# Fitting a nanobody to the XisI protein

How does a binder hold a surface where oily and aromatic side chains lie beside acidic ones? The site considered here, on the bacterial XisI protein, consists mostly of loops and a stretch of helix. Its nonpolar groups gain from being covered, while its polar groups need new partners for any water they give up.

The target sequence: MDKLNQYQTIIQDLLLEHAKTKPAYGDIEVDVSFDAERHHYQIWHTGWLQKRWVHHCPMHFTIRNNKIWLLANSTEYDLAQELVEQGVPKQDIVLGFHPSYMRELSDYAVG

The starting nanobody: QVQLQESGGGLVQPGGSLRLSCIASGRTFSISIMGWFRQVPGKERTFVSGIDVNTGITYYVNSVKGRFTISRDRAKNTVYLQMNSLKPEDTAVYYCAALRRGSDFEYWGQGTQVTVSS

Backbone model:
């Protein structure tokens, strides 16, 4: 199986599983947004919580040079470890939202 | 908008232990990593250890791996640095620091002196 296709499948399945859980409060929709041509894979929360319009992306992956970049994680889940559990080597995972010197201190790839 | 307050520094003999604490207050919901830097007079602050306050993932520079342990108490918005097997070269002012997602470290405590001397 091609590495790019394997990683795309892993990311999509992971996000679809996470999308099954809706926020407990509010009228919040949970949607996935997959762009397989440009390799952006996102979960979005949109809707009303009391008097506030919610519009945010708690999870966002991209694929660059056969590595998975985690661009957003505003959740308590260790999404990088979830990728490892699905067979992605740590050297193919980049914590993109951290400065590069912090990435050098982790077991994951720098870029 | 975030206040950091350290405690726990002091004088200790080589081989000894100290535990540093850092309490965060204010708009803490945006903080991603809390951690510790240290500074020797005449030099710049250097990173020591950090923890992702949401996931619990820890970071250490090589010189402290195996001797220092960082941990968190999410309910108290507090981060701890357990420093064991202290050496004279660990002598420094230790600063608690925090960064938001997508930023470098931007919030700083006042610092606490750690002195390792016989």
């Amino acid at each position: 199986m091609d590495k790019l296709n394997q990683y795309q499948t892993i990311i999509q399945d992971l996000l679809l599983e996470h999308a099954k859980t809706k926020p407990a409060y509010g009228d919040i929709e949970v949607d996935v947004s997959f762009d397989a041509e440009r390799h952006h894979y996102q979960i979005w929360h949109t809707g009303w919580l009391q008097k506030r319009w919610v519009h945010h992306c708690p999870m966002h992956f991209t694929i660059r040079n056969n590595k998975i970049w985690l661009l957003a994680n505003s959740t308590e889940y260790d999404l990088a470890q979830e990728l490892v559990e699905q067979g992605v080597p740590k050297q193919d995972i980049v914590l993109g939202f951290h400065p590069s010197y912090m990435r050098e201190l982790s077991d994951y790839a720098v870029g | 908008q975030v206040q950091l307050q350290e405690s726990g520094g002091g004088l200790v003999q080589p081989g000894g232990s100290l535990r540093l604490s850092c309490i965060a207050s204010g708009r803490t919901f945006s903080i991603s990593i809390m951690g510790w830097f240290r500074q020797v007079p005449g030099k710049e602050r250097t990173f020591v250890s950090g923890i992702d306050v949401n996931t619990g993932i820890t970071y250490y520079v090589n010189s402290v791996k195996g001797r220092f342990t960082i941990s968190r108490d999410r309910a108290k918005n507090t981060v701890y640095l357990q420093m064991n097997s202290l050496k004279p070269e660990d002598t420094a002012v230790y600063y608690c620091a925090a960064l938001r997602r997508g930023s470098d470290f931007e919030y700083w405590g006042q610092g606490t002196q750690v002195t390792v001397s016989s």

Every structure and binding effect here is computed, not measured. Residues are numbered sequentially along each chain, without an antibody numbering scheme. Each variant makes one replacement in the parent sequence, meaning the best design so far.

## S32N

S32, in the binder's first recognition loop (CDR1), only grazes target H98. What happens with asparagine there?

Computed binding goes up, and S32N joins the parent sequence. N32 makes no lasting target contact, but binder D52 now packs against H98 and hydrogen-bonds to it, while binder D104 lets go of target Y101. The benefit is probably indirect, arising from how the loops settle.

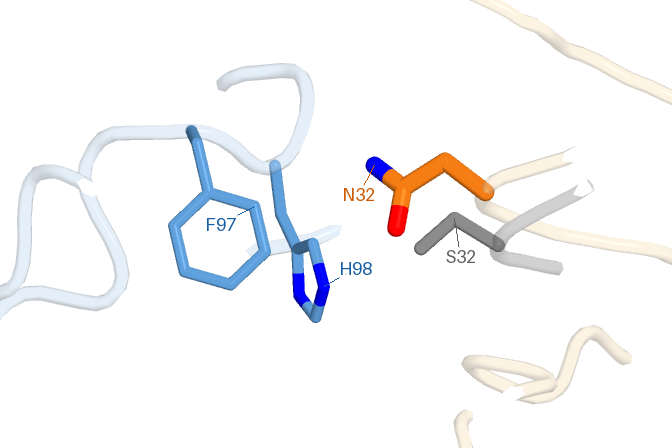
S32N near target F97 and H98, with the old side chain gray, the new one orange and target residues blue. The close-ups each come from a single predicted structure, whose polar contacts are dashed; a bond that most other predictions lack is treated as absent in the text.

## Y59G

In CDR2, binder Y59 hydrogen-bonds to target H98 and lies against H98, M102 and S106. What follows when it becomes glycine?

The variant is predicted to bind far worse, so Y59 stays. No reliable bound arrangement emerges, leaving no new contacts to inspect. Glycine has no side chain, so it presumably uncovers this patch and may also loosen the backbone.

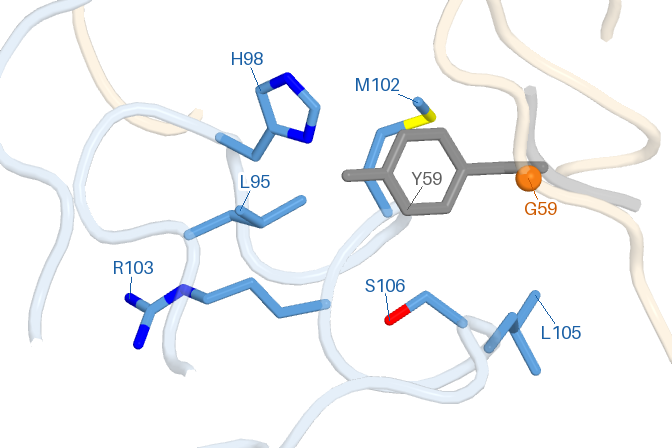
Y59G with target L95, H98, M102, R103, L105 and S106.

## R101Q

Binder R101, in CDR3, has no persistent contact with the target. Does a change to glutamine matter?

It comes out ahead in the prediction and is kept. Q101 has no steady partner either, but binder D104 regains its hydrogen bond to target Y101. Removing a nearby positive charge may free the aspartate for that bond.

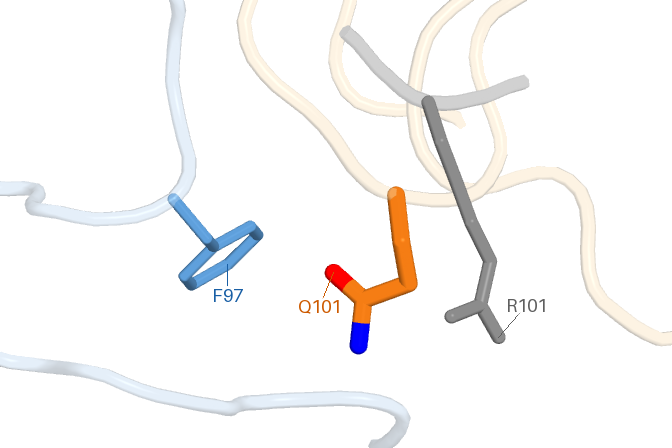
R101Q with target F97.

## D52E

Binder D52, in CDR2, rests against target H98 and hydrogen-bonds to it. What does glutamate, one carbon longer, do here?

Predicted affinity is far higher, and D52E is carried forward. E52 keeps both interactions with H98 and also reaches target F97. Elsewhere, binder I33 meets F97, framework residue F37 meets target Y101, and binder N54 hydrogen-bonds to the backbone of target S74. Binder Y59 loses its hydrogen bond to H98, and binder R74 its salt bridge to target E76. The extra length seems to preserve the polar contact while letting the surrounding surfaces fit more closely.

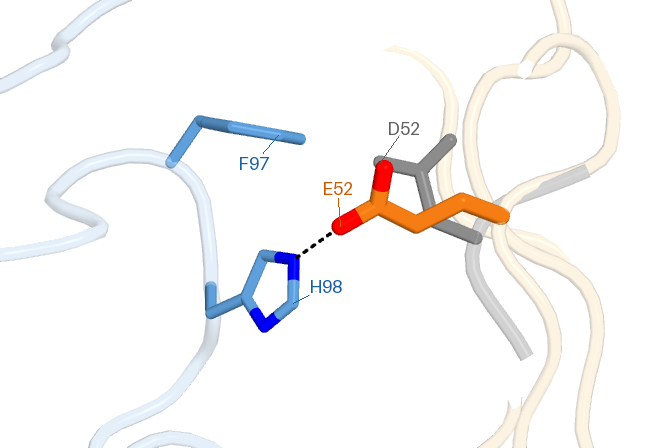
D52E with target F97 and H98.

## D104M

In CDR3, binder D104 both touches and hydrogen-bonds to target Y101. How does methionine compare?

Computed binding goes down, and the parent sequence keeps D104. M104 finds no stable contact. A carboxylate is a good acceptor for a tyrosine hydroxyl, and a flexible, oily chain apparently offers nothing equivalent here.

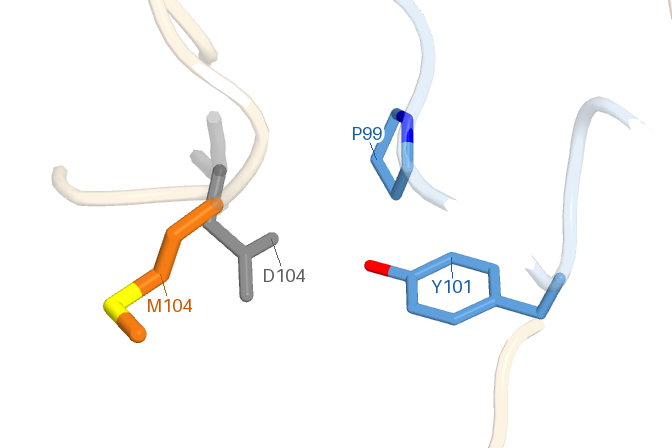
D104M with target P99 and Y101.

## I33L

Binder I33, in CDR1, sits against target F97, H98 and M102. What if leucine moves the side chain's branch point?

The replacement is predicted to be harmless but brings no gain, so I33 remains. L33 keeps H98 and M102 and loses F97, while binder R74 pairs with target E76 again. A nonpolar side chain of equal size seems to do much the same job.

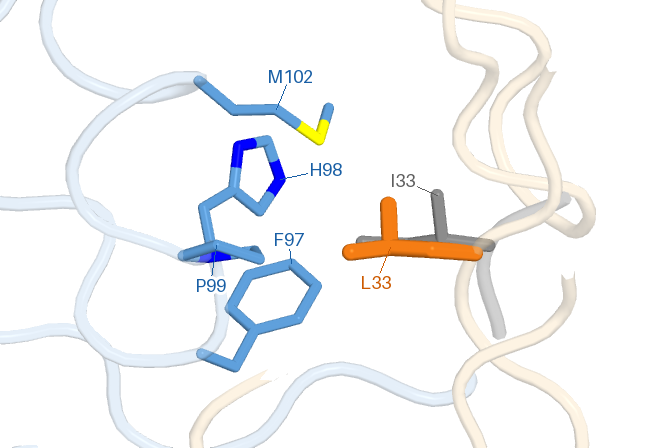
I33L with target F97, H98, P99 and M102.

## T55R

Binder T55, in CDR2, leans on target E76 in an acidic loop. How does a positively charged arginine fare?

It falls far behind in the prediction and is dropped. R55 touches target E76 and D78 and forms a salt bridge with D78, and binder R74 forms one with E76. However, binder I33 and E52 both lose target F97, and binder I57 loses D78. The bulky arginine likely disturbs packing that is worth more than the added charge pairs.

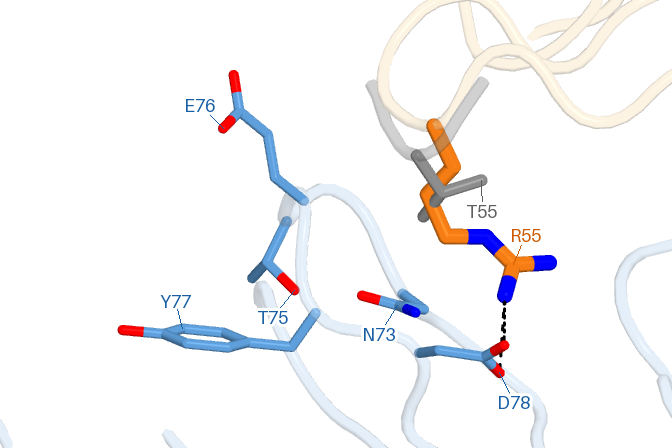
T55R with target N73, T75, E76, Y77 and D78.

## Y59R

In the current parent sequence, Y59 covers target H98, M102 and L105. What comes of exchanging its ring for arginine?

Predicted affinity is about the same, and tyrosine is retained. R59 lies along target M102, L105 and S106. Taken with the glycine variant, this suggests that the position needs a side chain long enough to cover the helix, though not necessarily an aromatic one.

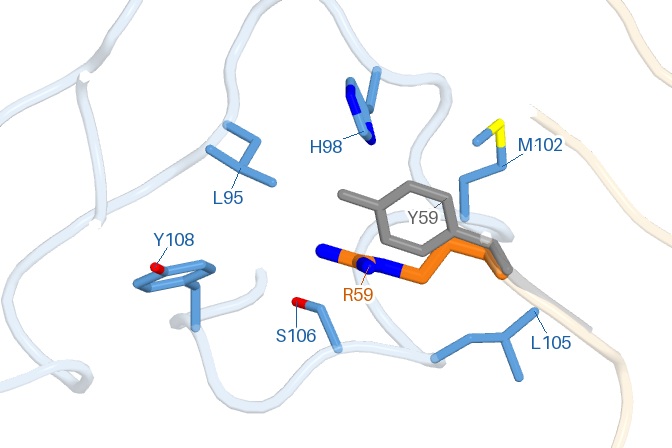
Y59R with target L95, H98, M102, L105, S106 and Y108.

## L99V

Binder L99, in CDR3, rests on target P99. What is the effect of the shorter valine?

This variant is predicted to bind worse and is set aside. V99 has no steady target contact, and binder D104 stops packing against target Y101, although binder Y59 gains target S106 and binder R74 pairs with target E76. Valine probably falls short of the proline ring.

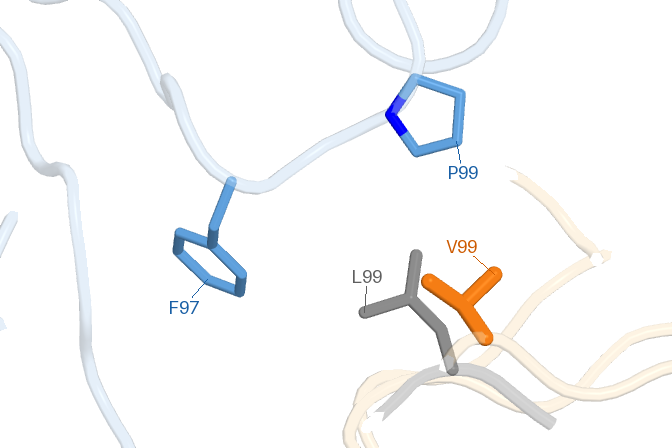
L99V with target F97 and P99.

## S103L

Binder S103, also in CDR3, just brushes target P99. Does a larger, oilier leucine make a difference?

Computed binding hardly moves, so serine stays. L103 still only skims P99, and the salt bridge from binder R74 to target E76 returns. The added bulk seems to find little surface to cover.

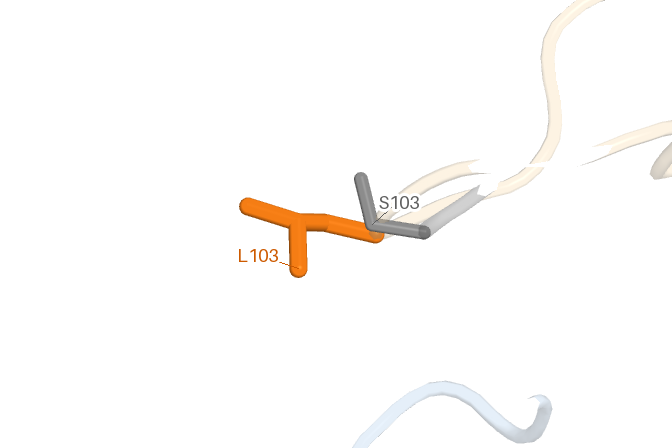
S103L, with no target residue near enough to be drawn.

## F105A

The ring of binder F105, in CDR3, contacts target P99, Y101 and M102. What happens when alanine takes its place?

The replacement is predicted to be very harmful and is discarded. A105 retains only a glancing contact with Y101, and binder I33 and E52 lose target F97. Binder Y59 gains a hydrogen bond, R74 a salt bridge and Q101 a packing contact, with target H98, E76 and A72 respectively. These apparently cannot make up for a ring that fills a nonpolar space.

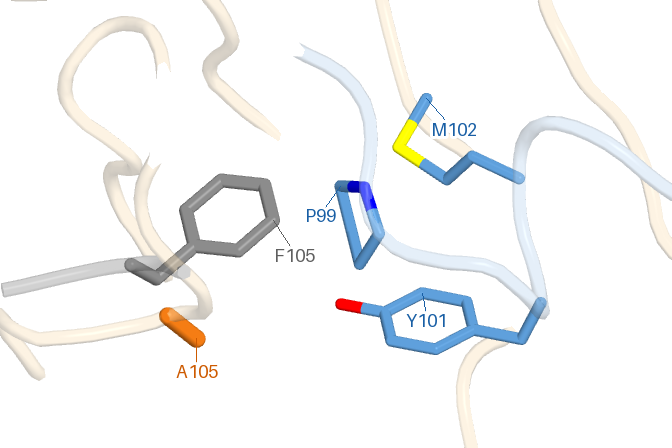
F105A with target P99, Y101 and M102.

## I57N

Binder I57, in CDR2, sets a nonpolar side chain against target D78. How does polar asparagine compare?

The two come out about level in the prediction, and I57 stays. N57 hydrogen-bonds to D78, and binder Y59 picks up target S106. The new bond may roughly repay the lost packing and the cost of displacing water.

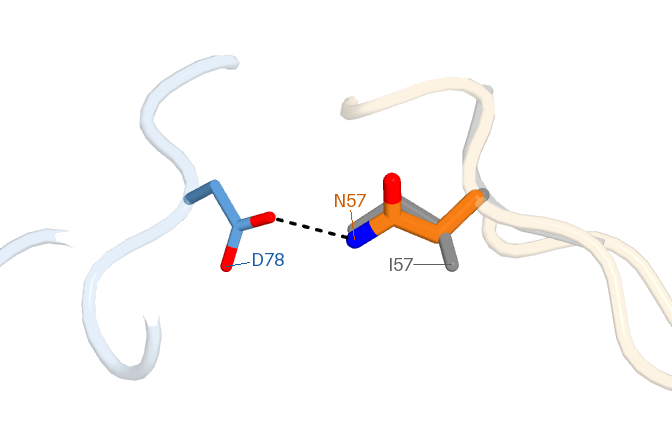
I57N with target D78.

## F29L

Binder F29, in CDR1, makes no sustained contact with the target. What does leucine change?

Predicted affinity is essentially unchanged, and the replacement is not adopted. L29 likewise has no steady partner, and the other contacts hold. Either nonpolar residue presumably supports the loop adequately.

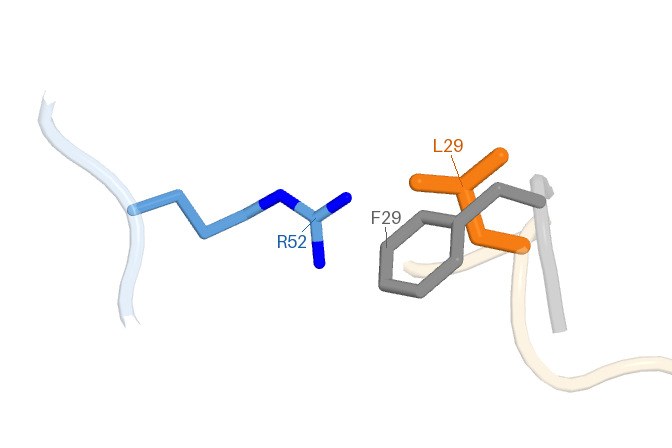
F29L with target R52.

## I33V

Binder I33 spans target F97, H98 and M102. What if it is trimmed by one carbon, to valine?

Computed binding goes down, so isoleucine is kept. V33 reaches only M102. Binder F37, F47 and E52 lose contact with target Y101, M102 and F97 respectively, while binder Y59, R74 and Q101 make the same gains as with F105A. Since leucine also gives up F97 without a penalty, losing H98 and the surrounding packing is the likelier cause.

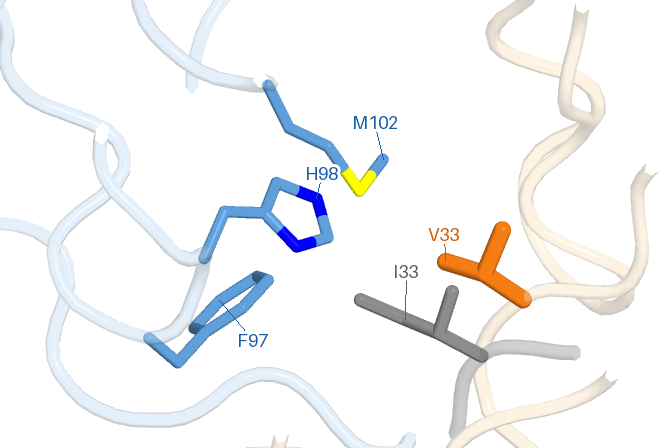
I33V with target F97, H98 and M102.

## L99I

Binder L99 lies against target P99. How does its isomer, isoleucine, behave?

The variant is predicted to bind about equally well, leaving the parent sequence as it is. I99 maintains the contact with P99, and binder R74 pairs with target E76. Isoleucine branches near the backbone just as valine does, so reach probably matters more than branching here.

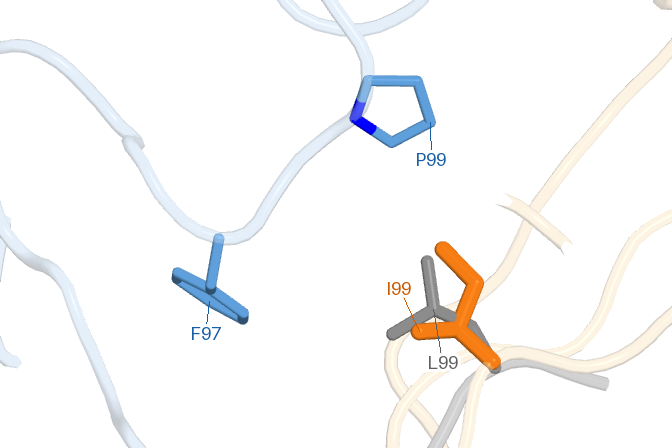
L99I with target F97 and P99.

## I33W

What happens when binder I33, in contact with target F97, H98 and M102, becomes the much larger tryptophan?

Predicted affinity is far lower, and I33 stays. W33 touches only M102, binder E52 loses F97, and binder D104 loses target Y101 altogether. Binder R74 and Q101 gain contacts with target E76 and A72 respectively. The double ring is probably too large to settle beside H98, and so displaces its neighbours.

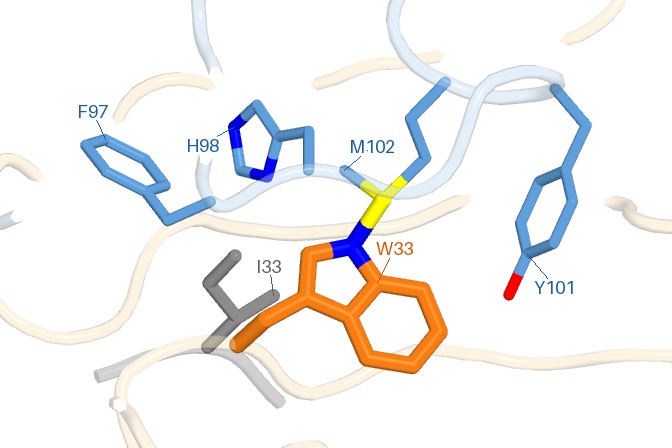
I33W with target F97, H98, Y101 and M102.

## S32N, D52E and R101Q together

The best design carries these three replacements. It is predicted to bind far better than the starting nanobody, and its interface is modelled with confidence.

Its sequence: QVQLQESGGGLVQPGGSLRLSCIASGRTFSINIMGWFRQVPGKERTFVSGIEVNTGITYYVNSVKGRFTISRDRAKNTVYLQMNSLKPEDTAVYYCAALRQGSDFEYWGQGTQVTVSS

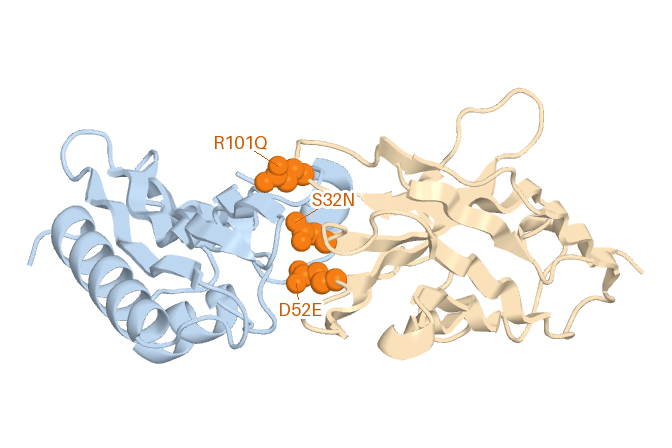
The whole final complex, with the target pale blue, the binder pale orange and the side chains changed from the start as orange spheres.

What, then, does XisI want from a binder? The predictions favor close packing around target F97, H98, P99, Y101 and M102. On the binder, that means a large ring such as phenylalanine at 105 and leucine or isoleucine at 33 and 99, with framework F37 and F47 also lying against the helix. Position 59 suits a long side chain, either tyrosine or arginine.

Among polar contacts, the predictions favor glutamate at binder position 52 for target H98, and aspartate at 104 for target Y101. Facing the acidic loop, they prefer threonine to arginine at binder position 55 and accept isoleucine or asparagine at 57. Binder N32 and Q101 appear to help indirectly.

The changes to avoid in the binder are stripping the side chain from 59 or 105, shortening 33 or 99, overfilling 33, trading the hydrogen bond at 104 for an oily chain, and adding salt bridges at the expense of the central packing.